Engineer: The target is a predicted SnoaL-like aldol condensation-catalyzing enzyme from Pseudomonadota.

Target sequence: MVSARPSLASTSRGLTVHSSRTRFAGRLDSGVRCHTTHLGGHMLKAQLATTIAFVMCCSSVQAETTAKATCEPTAEGSRNLVVSFYTQALIDKQVRAAFDTYVSPDFVEHKPDVPNGSRSAVVDFLEGLVTELPGARWEILRTVAEKDLVFLHARFSPAPGAPPYAIADVFRVDNCAIVEHWDVVGPPRDGMPNKNSRF

Starting minibinder: MREELLEKYVKDMTFEEAVKKGKEILDKHGIHLSKKRIKSMDDDRIMNFLEGLHYMMNFTLEELALILVYLEDVKEK

Here is the predicted structure of the unmutated complex.
Amino acid sequence: MVSARPSLASTSRGLTVHSSRTRFAGRLDSGVRCHTTHLGGHMLKAQLATTIAFVMCCSSVQAETTAKATCEPTAEGSRNLVVSFYTQALIDKQVRAAFDTYVSPDFVEHKPDVPNGSRSAVVDFLEGLVTELPGARWEILRTVAEKDLVFLHARFSPAPGAPPYAIADVFRVDNCAIVEHWDVVGPPRDGMPNKNSRF
Amino acid sequence: MREELLEKYVKDMTFEEAVKKGKEILDKHGIHLSKKRIKSMDDDRIMNFLEGLHYMMNFTLEELALILVYLEDVKEK
Repeated sequence: MVSARPSLASTSRGLTVHSSRTRFAGRLDSGVRCHTTHLGGHMLKAQLATTIAFVMCCSSVQAETTAKATCEPTAEGSRNLVVSFYTQALIDKQVRAAFDTYVSPDFVEHKPDVPNGSRSAVVDFLEGLVTELPGARWEILRTVAEKDLVFLHARFSPAPGAPPYAIADVFRVDNCAIVEHWDVVGPPRDGMPNKNSRF
Repeated sequence: MREELLEKYVKDMTFEEAVKKGKEILDKHGIHLSKKRIKSMDDDRIMNFLEGLHYMMNFTLEELALILVYLEDVKEK
């Protein structure tokens, strides 16, 4: 039986919250917005500039999200690539640029809650976090690489002085691009009997 | 779906209680957003931020609903 308490359902703020919650739920469920970013309009004017004609003839030459990094084809090369990605995306808070450089268009996220494991969902939520938390800090503690897998242990704090999270990230690298990711996230814990840090 | 989420997670508390709890959740994690920042957040920025809290920091949907109520209250004032 649903409670007959009308307090939240009947307030004008409740209606506003319901609307925002709808966008919230819709964003979490879909997480994908299909749109094209065109800096310039379609130009049919003849002229001339070879660049202009090229753009008009090949409107679909919008920069593809093909990963553009190079690396040695070794476990060490994969480790260095992942460290470069992590540094740019999270430490330097340049999420979109780092994904454009290091992450395959065919990337798959394995966190269970990420809708469809999609690349764009990961970009959006990481960008959202770093945008609103400019004091957030990631610190790479350890890396291990074997074949095409890179394991990374990190400390994350959402703000200076905030209790830190322990993170284990696993990346798979193929053809010098990140193609898969898994993680385990350990929230801060107080009052534990083990005085050795998680870091 | 929208009214169901709010009704499901905040149905047994007043608006003022939800606002207070939303702020307390952020404070517990050391997250202190200025009023200026909150007022500047459009719906897309709020959504991306809440998704970041959810996926990166494992905040529950109940926690996100309470945080959303808090952020919206600050924007209205």

Analyst: All structures and changes in binding here are computed, not measured.

Engineer: The first trial is L33V/G52D/D73N. Binder loop residue L33 grazes target E132 and L133, G52 in helix 4 grazes target F125 and L129, and D73 in helix 5 forms a salt bridge with target R13. Do these substitutions reduce affinity?

Analyst: Yes, predicted affinity falls sharply, so the starting design remains the parent. No reliable pose emerges. Aspartate at 52 may put charge against a hydrophobic surface, but its effect isn't isolated.

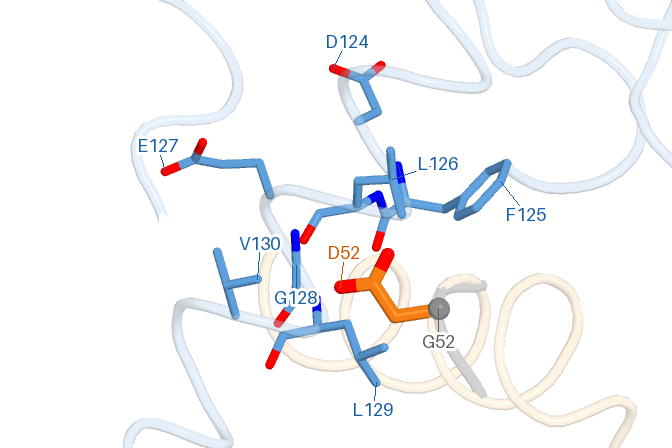
G52D overlaid on the parent's pose near target F125 and L129, with the old side chain gray, the new one orange and target residues blue. Here and below, any dashes link polar atoms that lie close in one sampled model; the discussion ignores those that don't recur across predictions.

Engineer: In R37Q/M56Q/D73E, binder R37 in helix 3 salt-bridges to target E132, hydrogen-bonds to T131's backbone and touches P134. M56 in helix 4 contacts target L129, W138, F156 and I167, while D73 pairs with target R13. If built, would this variant beat the parent?

Analyst: Most likely, yes: it is predicted to bind better and becomes the parent. The pose shifts, Q37 hydrogen-bonds to target E132's side chain and backbone, Q56 touches target L129 and F156, and E73 has no stable partner. The new hydrogen bonds may help, though no single substitution can take the credit here.

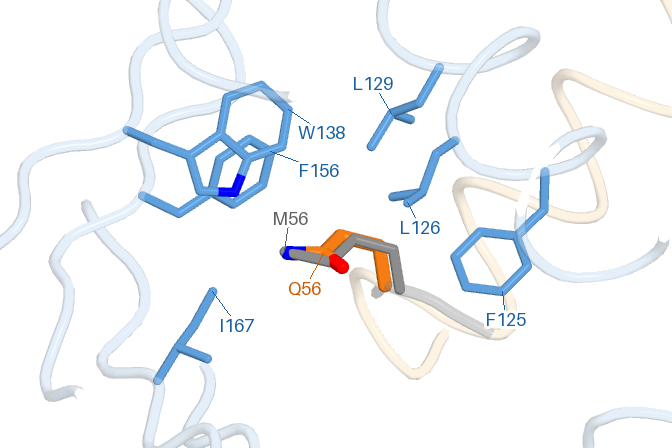
M56Q beside target L129, W138, F156 and I167.

Engineer: Binder F49, in helix 4, rests against target E132 and L133. Sort F49M into a bin: stronger, weaker or unchanged.

Analyst: Much weaker, by prediction. M49 keeps only target E132, the pose shifts, and binder H29 loses its hydrogen bond to target Y165. The rigid ring probably seats the helix better than a flexible chain.

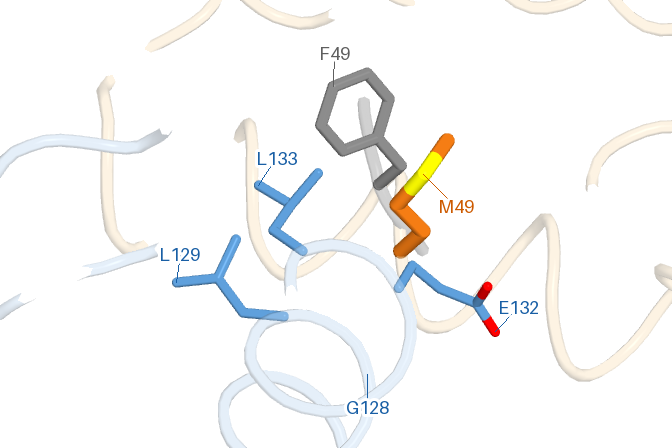
F49M beside target L129, E132 and L133.

Engineer: Binder L33 lightly touches target E132 and L133. In helix 4, L50 brushes target L8, and G52 brushes target F125 and L129. Would L33H/L50V/G52Y disrupt binding?

Analyst: Yes, modelled binding is severely disrupted, with no dependable pose. Tyrosine may not fit where glycine lets the helix approach closely, although the other substitutions could be responsible.

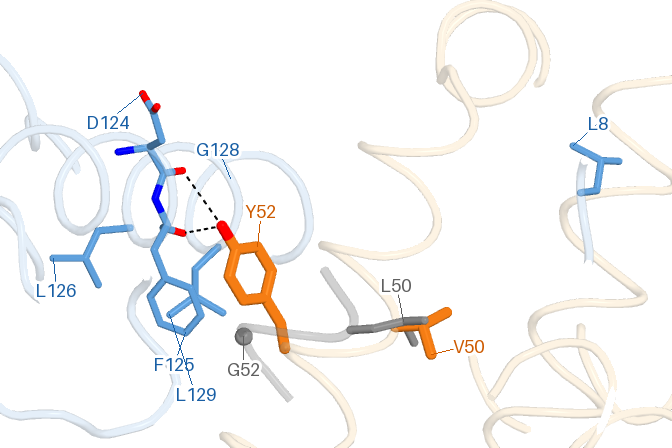
G52Y and L50V with target L8, F125 and L129.

Engineer: Binder R45, in helix 4, makes a salt bridge with target E132. So if I introduce R45K, does binding go down?

Analyst: Yes, it is predicted to drop. K45 hardly reaches that glutamate, and in the shifted pose binder Q56 loses target F156. Positive charge alone seems insufficient; arginine's reach and forked tip may matter.

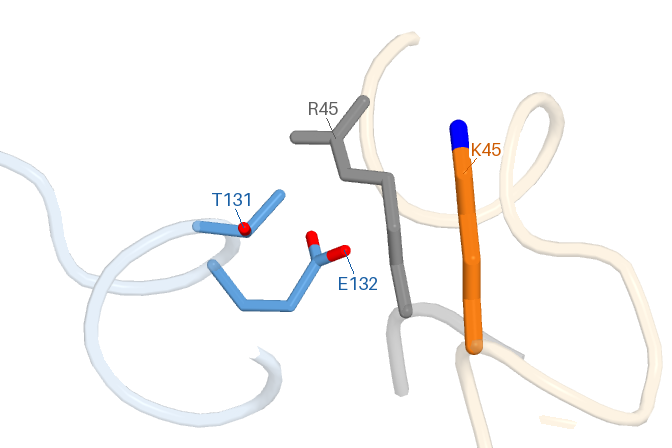
R45K near target T131 and E132.

Engineer: F49D replaces the binder ring lying against target E132 and L133. Does it reduce affinity?

Analyst: Yes, computed affinity decreases greatly, and no credible pose remains. Aspartate presumably gives up hydrophobic packing while bringing negative charge near target E132.

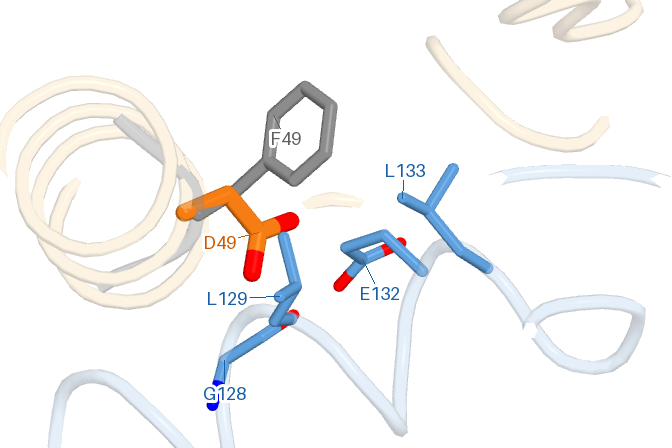
F49D overlaid on the parent's pose near target E132 and L133.

Engineer: Binder Y55, in helix 4, contacts target K111, D113, V114, P115 and F125, with backbone-mediated hydrogen bonds to K111 and D113. Would a Y55M variant beat the parent?

Analyst: Probably not; they are predicted to be about even, so Y55 stays. M55 keeps the backbone bond to target K111 and most of the packing, which suggests the ring is dispensable in this parent.

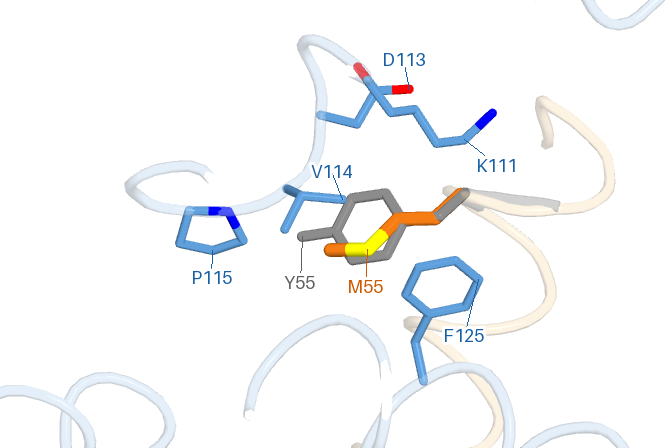
Y55M among target K111, D113, V114, P115 and F125.

Engineer: R45N replaces the binder arginine paired with target E132. Which bin: stronger, weaker or unchanged?

Analyst: Far weaker in the prediction. The binder adopts a different pose, with N45 just grazing target P160. A short, neutral amide cannot make the salt bridge, which probably helps position the binder.

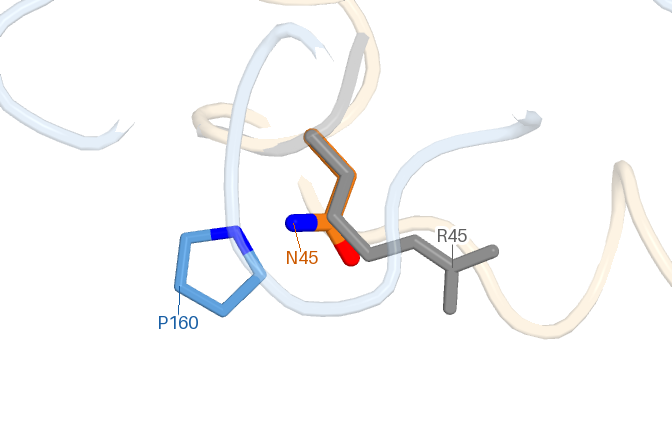
R45N near target P160, with the parent overlaid on the new pose.

Engineer: Binder E51, in helix 4, lies against target F125. Would E51S disrupt binding?

Analyst: No, it enhances predicted binding, and this variant becomes the parent. S51 still touches target F125. As the pose shifts, binder H54 meets target D113, Y55 trades target D113 for a hydrogen bond to target E109, and N48 eases off target D124. A small, neutral residue may suit the aromatic neighbor better than a carboxylate.

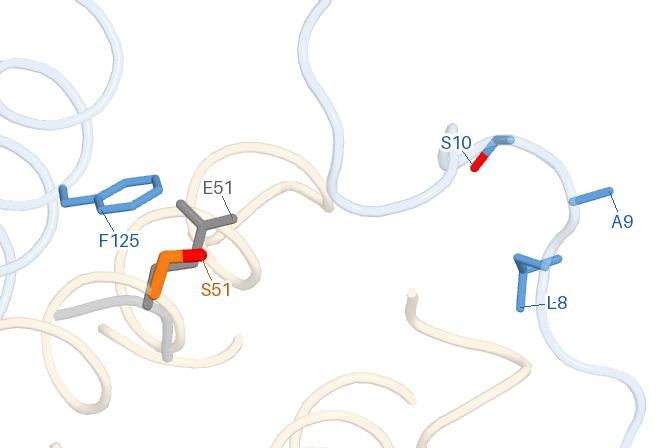
E51S with target L8, A9, S10 and F125.

Engineer: Binder loop residue N58 touches target V185. If I introduce N58Q, does binding go down?

Analyst: No, it is expected to hold steady, and the parent stays. Q58 keeps that contact. Binder Y55 loses target E109 without evident cost, so that bond alone probably doesn't explain the gain from E51S.

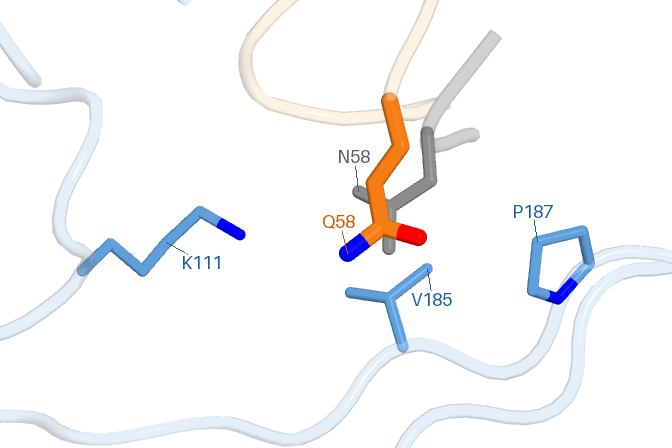
N58Q near target K111, V185 and P187.

Engineer: Binder L33 skims target E132 and L133, R45 pairs with target E132, and N58 touches target V185. Does L33M/R45W/N58Q reduce affinity?

Analyst: Yes, predicted affinity plunges, with no trustworthy pose. N58Q alone is neutral and the other R45 replacements hurt, so losing the salt bridge is the likeliest cause, though L33M may contribute.

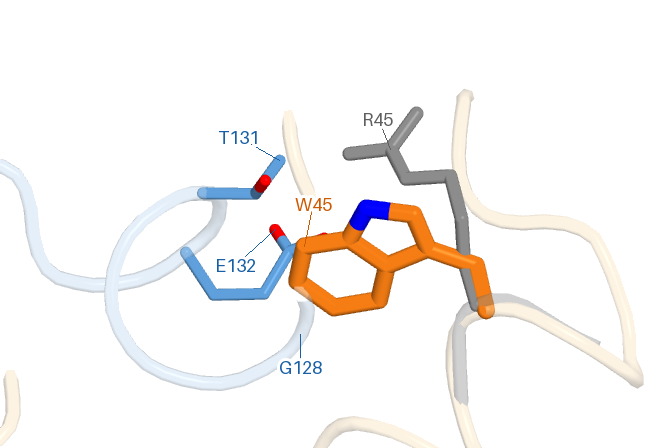
R45W overlaid on the parent's pose near target G128, T131 and E132.

Engineer: The binder's terminal M1 grazes target G14, N48 in helix 4 grazes target D124, F125 and G128, and N58 contacts target V185. Assuming M1Q/N48Y/N58I were built, would it beat the parent?

Analyst: Probably not; it is predicted to fall far short. Tyrosine might crowd the target helix, but without a reliable pose, contacts can't settle the cause.

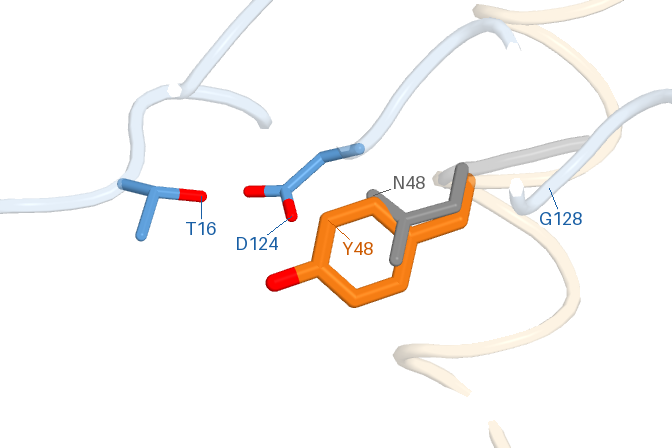
N48Y overlaid on the parent's pose near target T16, D124 and G128.

Engineer: Binder Q56 now sits against target L129, W138 and F156. Sort the reversion Q56M: stronger, weaker or unchanged.

Analyst: Weaker, as modelled. M56 keeps those contacts and adds target I167, so local packing doesn't explain it. The pose shifts: binder D44 gains a salt bridge to target R27, H54 loses target D113, and Y55 swaps target E109 for D113 and P115. Glutamine may favor a better overall seating.

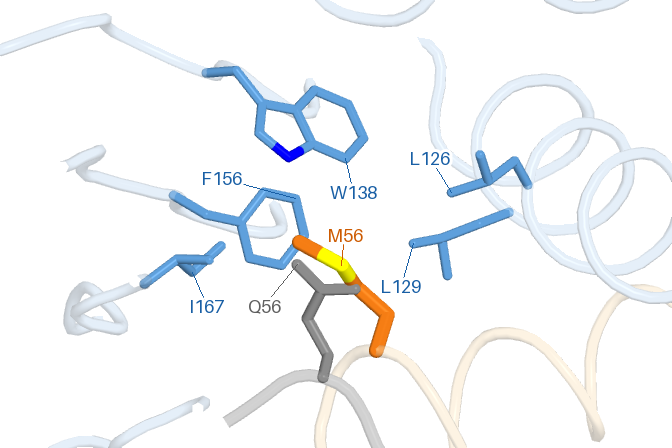
Q56M among target L129, W138, F156 and I167.

Engineer: Binder R45 pairs with target E132, N48 skims target D124, F125 and G128, and M57 in helix 4 nestles against target F156, P158 and Y165. Would R45H/N48Q/M57V disrupt binding?

Analyst: Yes, predicted binding suffers heavily, and no convincing pose appears. Histidine probably forfeits the salt bridge, and valine may not reach the aromatic patch, but their effects can't be separated.

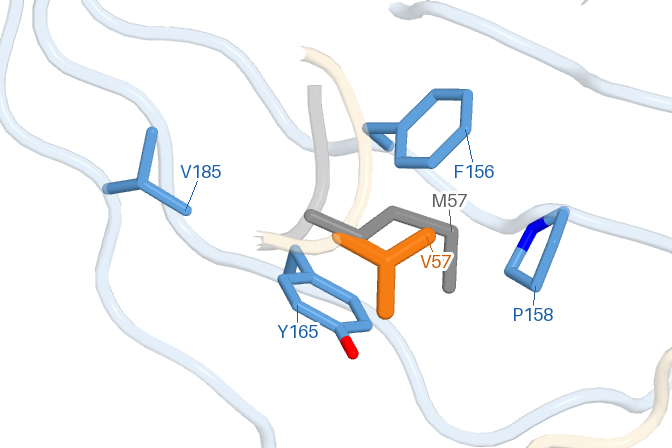
M57V overlaid on the parent's pose near target F156, P158 and Y165.

Engineer: Binder E4, in helix 1, has no stable target contact, N48 brushes target D124, F125 and G128, and N58 touches target V185. So if I introduce E4R/N48H/N58M, does binding go down?

Analyst: No, computed binding holds about steady, so the parent stays. R4 remains unengaged, H48 leans on target D124, M58 adds target P187, and binder M57's backbone hydrogen-bonds to target Y165. Binder Y55 loses target E109. The added contacts bring no evident net benefit.

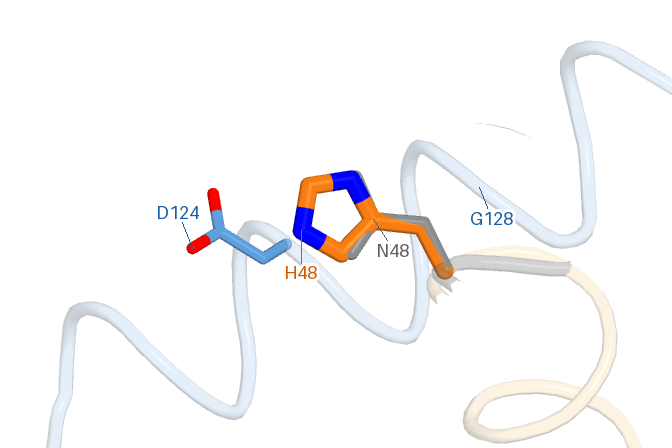
N48H near target D124 and G128, with the parent overlaid on the new pose.

Engineer: Which design comes out best?

Analyst: The one carrying R37Q/E51S/M56Q/D73E, which has a confidently modelled interface and is predicted to bind better than the start.

Final sequence: MREELLEKYVKDMTFEEAVKKGKEILDKHGIHLSKKQIKSMDDDRIMNFLSGLHYQMNFTLEELALILVYLEEVKEK

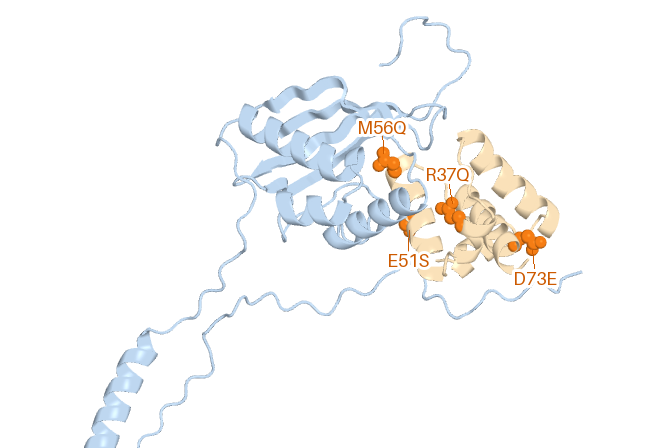
The final complex, with the target pale blue, the binder pale orange and side chains that differ from the start as orange spheres.

Engineer: What does this target want from a binder?

Analyst: The predictions favor an interface built around binder helix 4: arginine at 45 to pair with target E132, and phenylalanine at 49 against target L129 and L133. They prefer serine to glutamate at 51, beside target F125, and glutamine to methionine at 56, despite its hydrophobic neighbors. Binder H29, I31 and M57 cover the patch around target P158 and Y165, and Q37 bonds to target E132, though none is tested alone.

Binder position 55 tolerates methionine and 58 tolerates glutamine, without gain. The predictions argue against replacing R45 or F49 and, more tentatively, against bulk or charge at G52. Extra contacts alone don't ensure better predicted binding.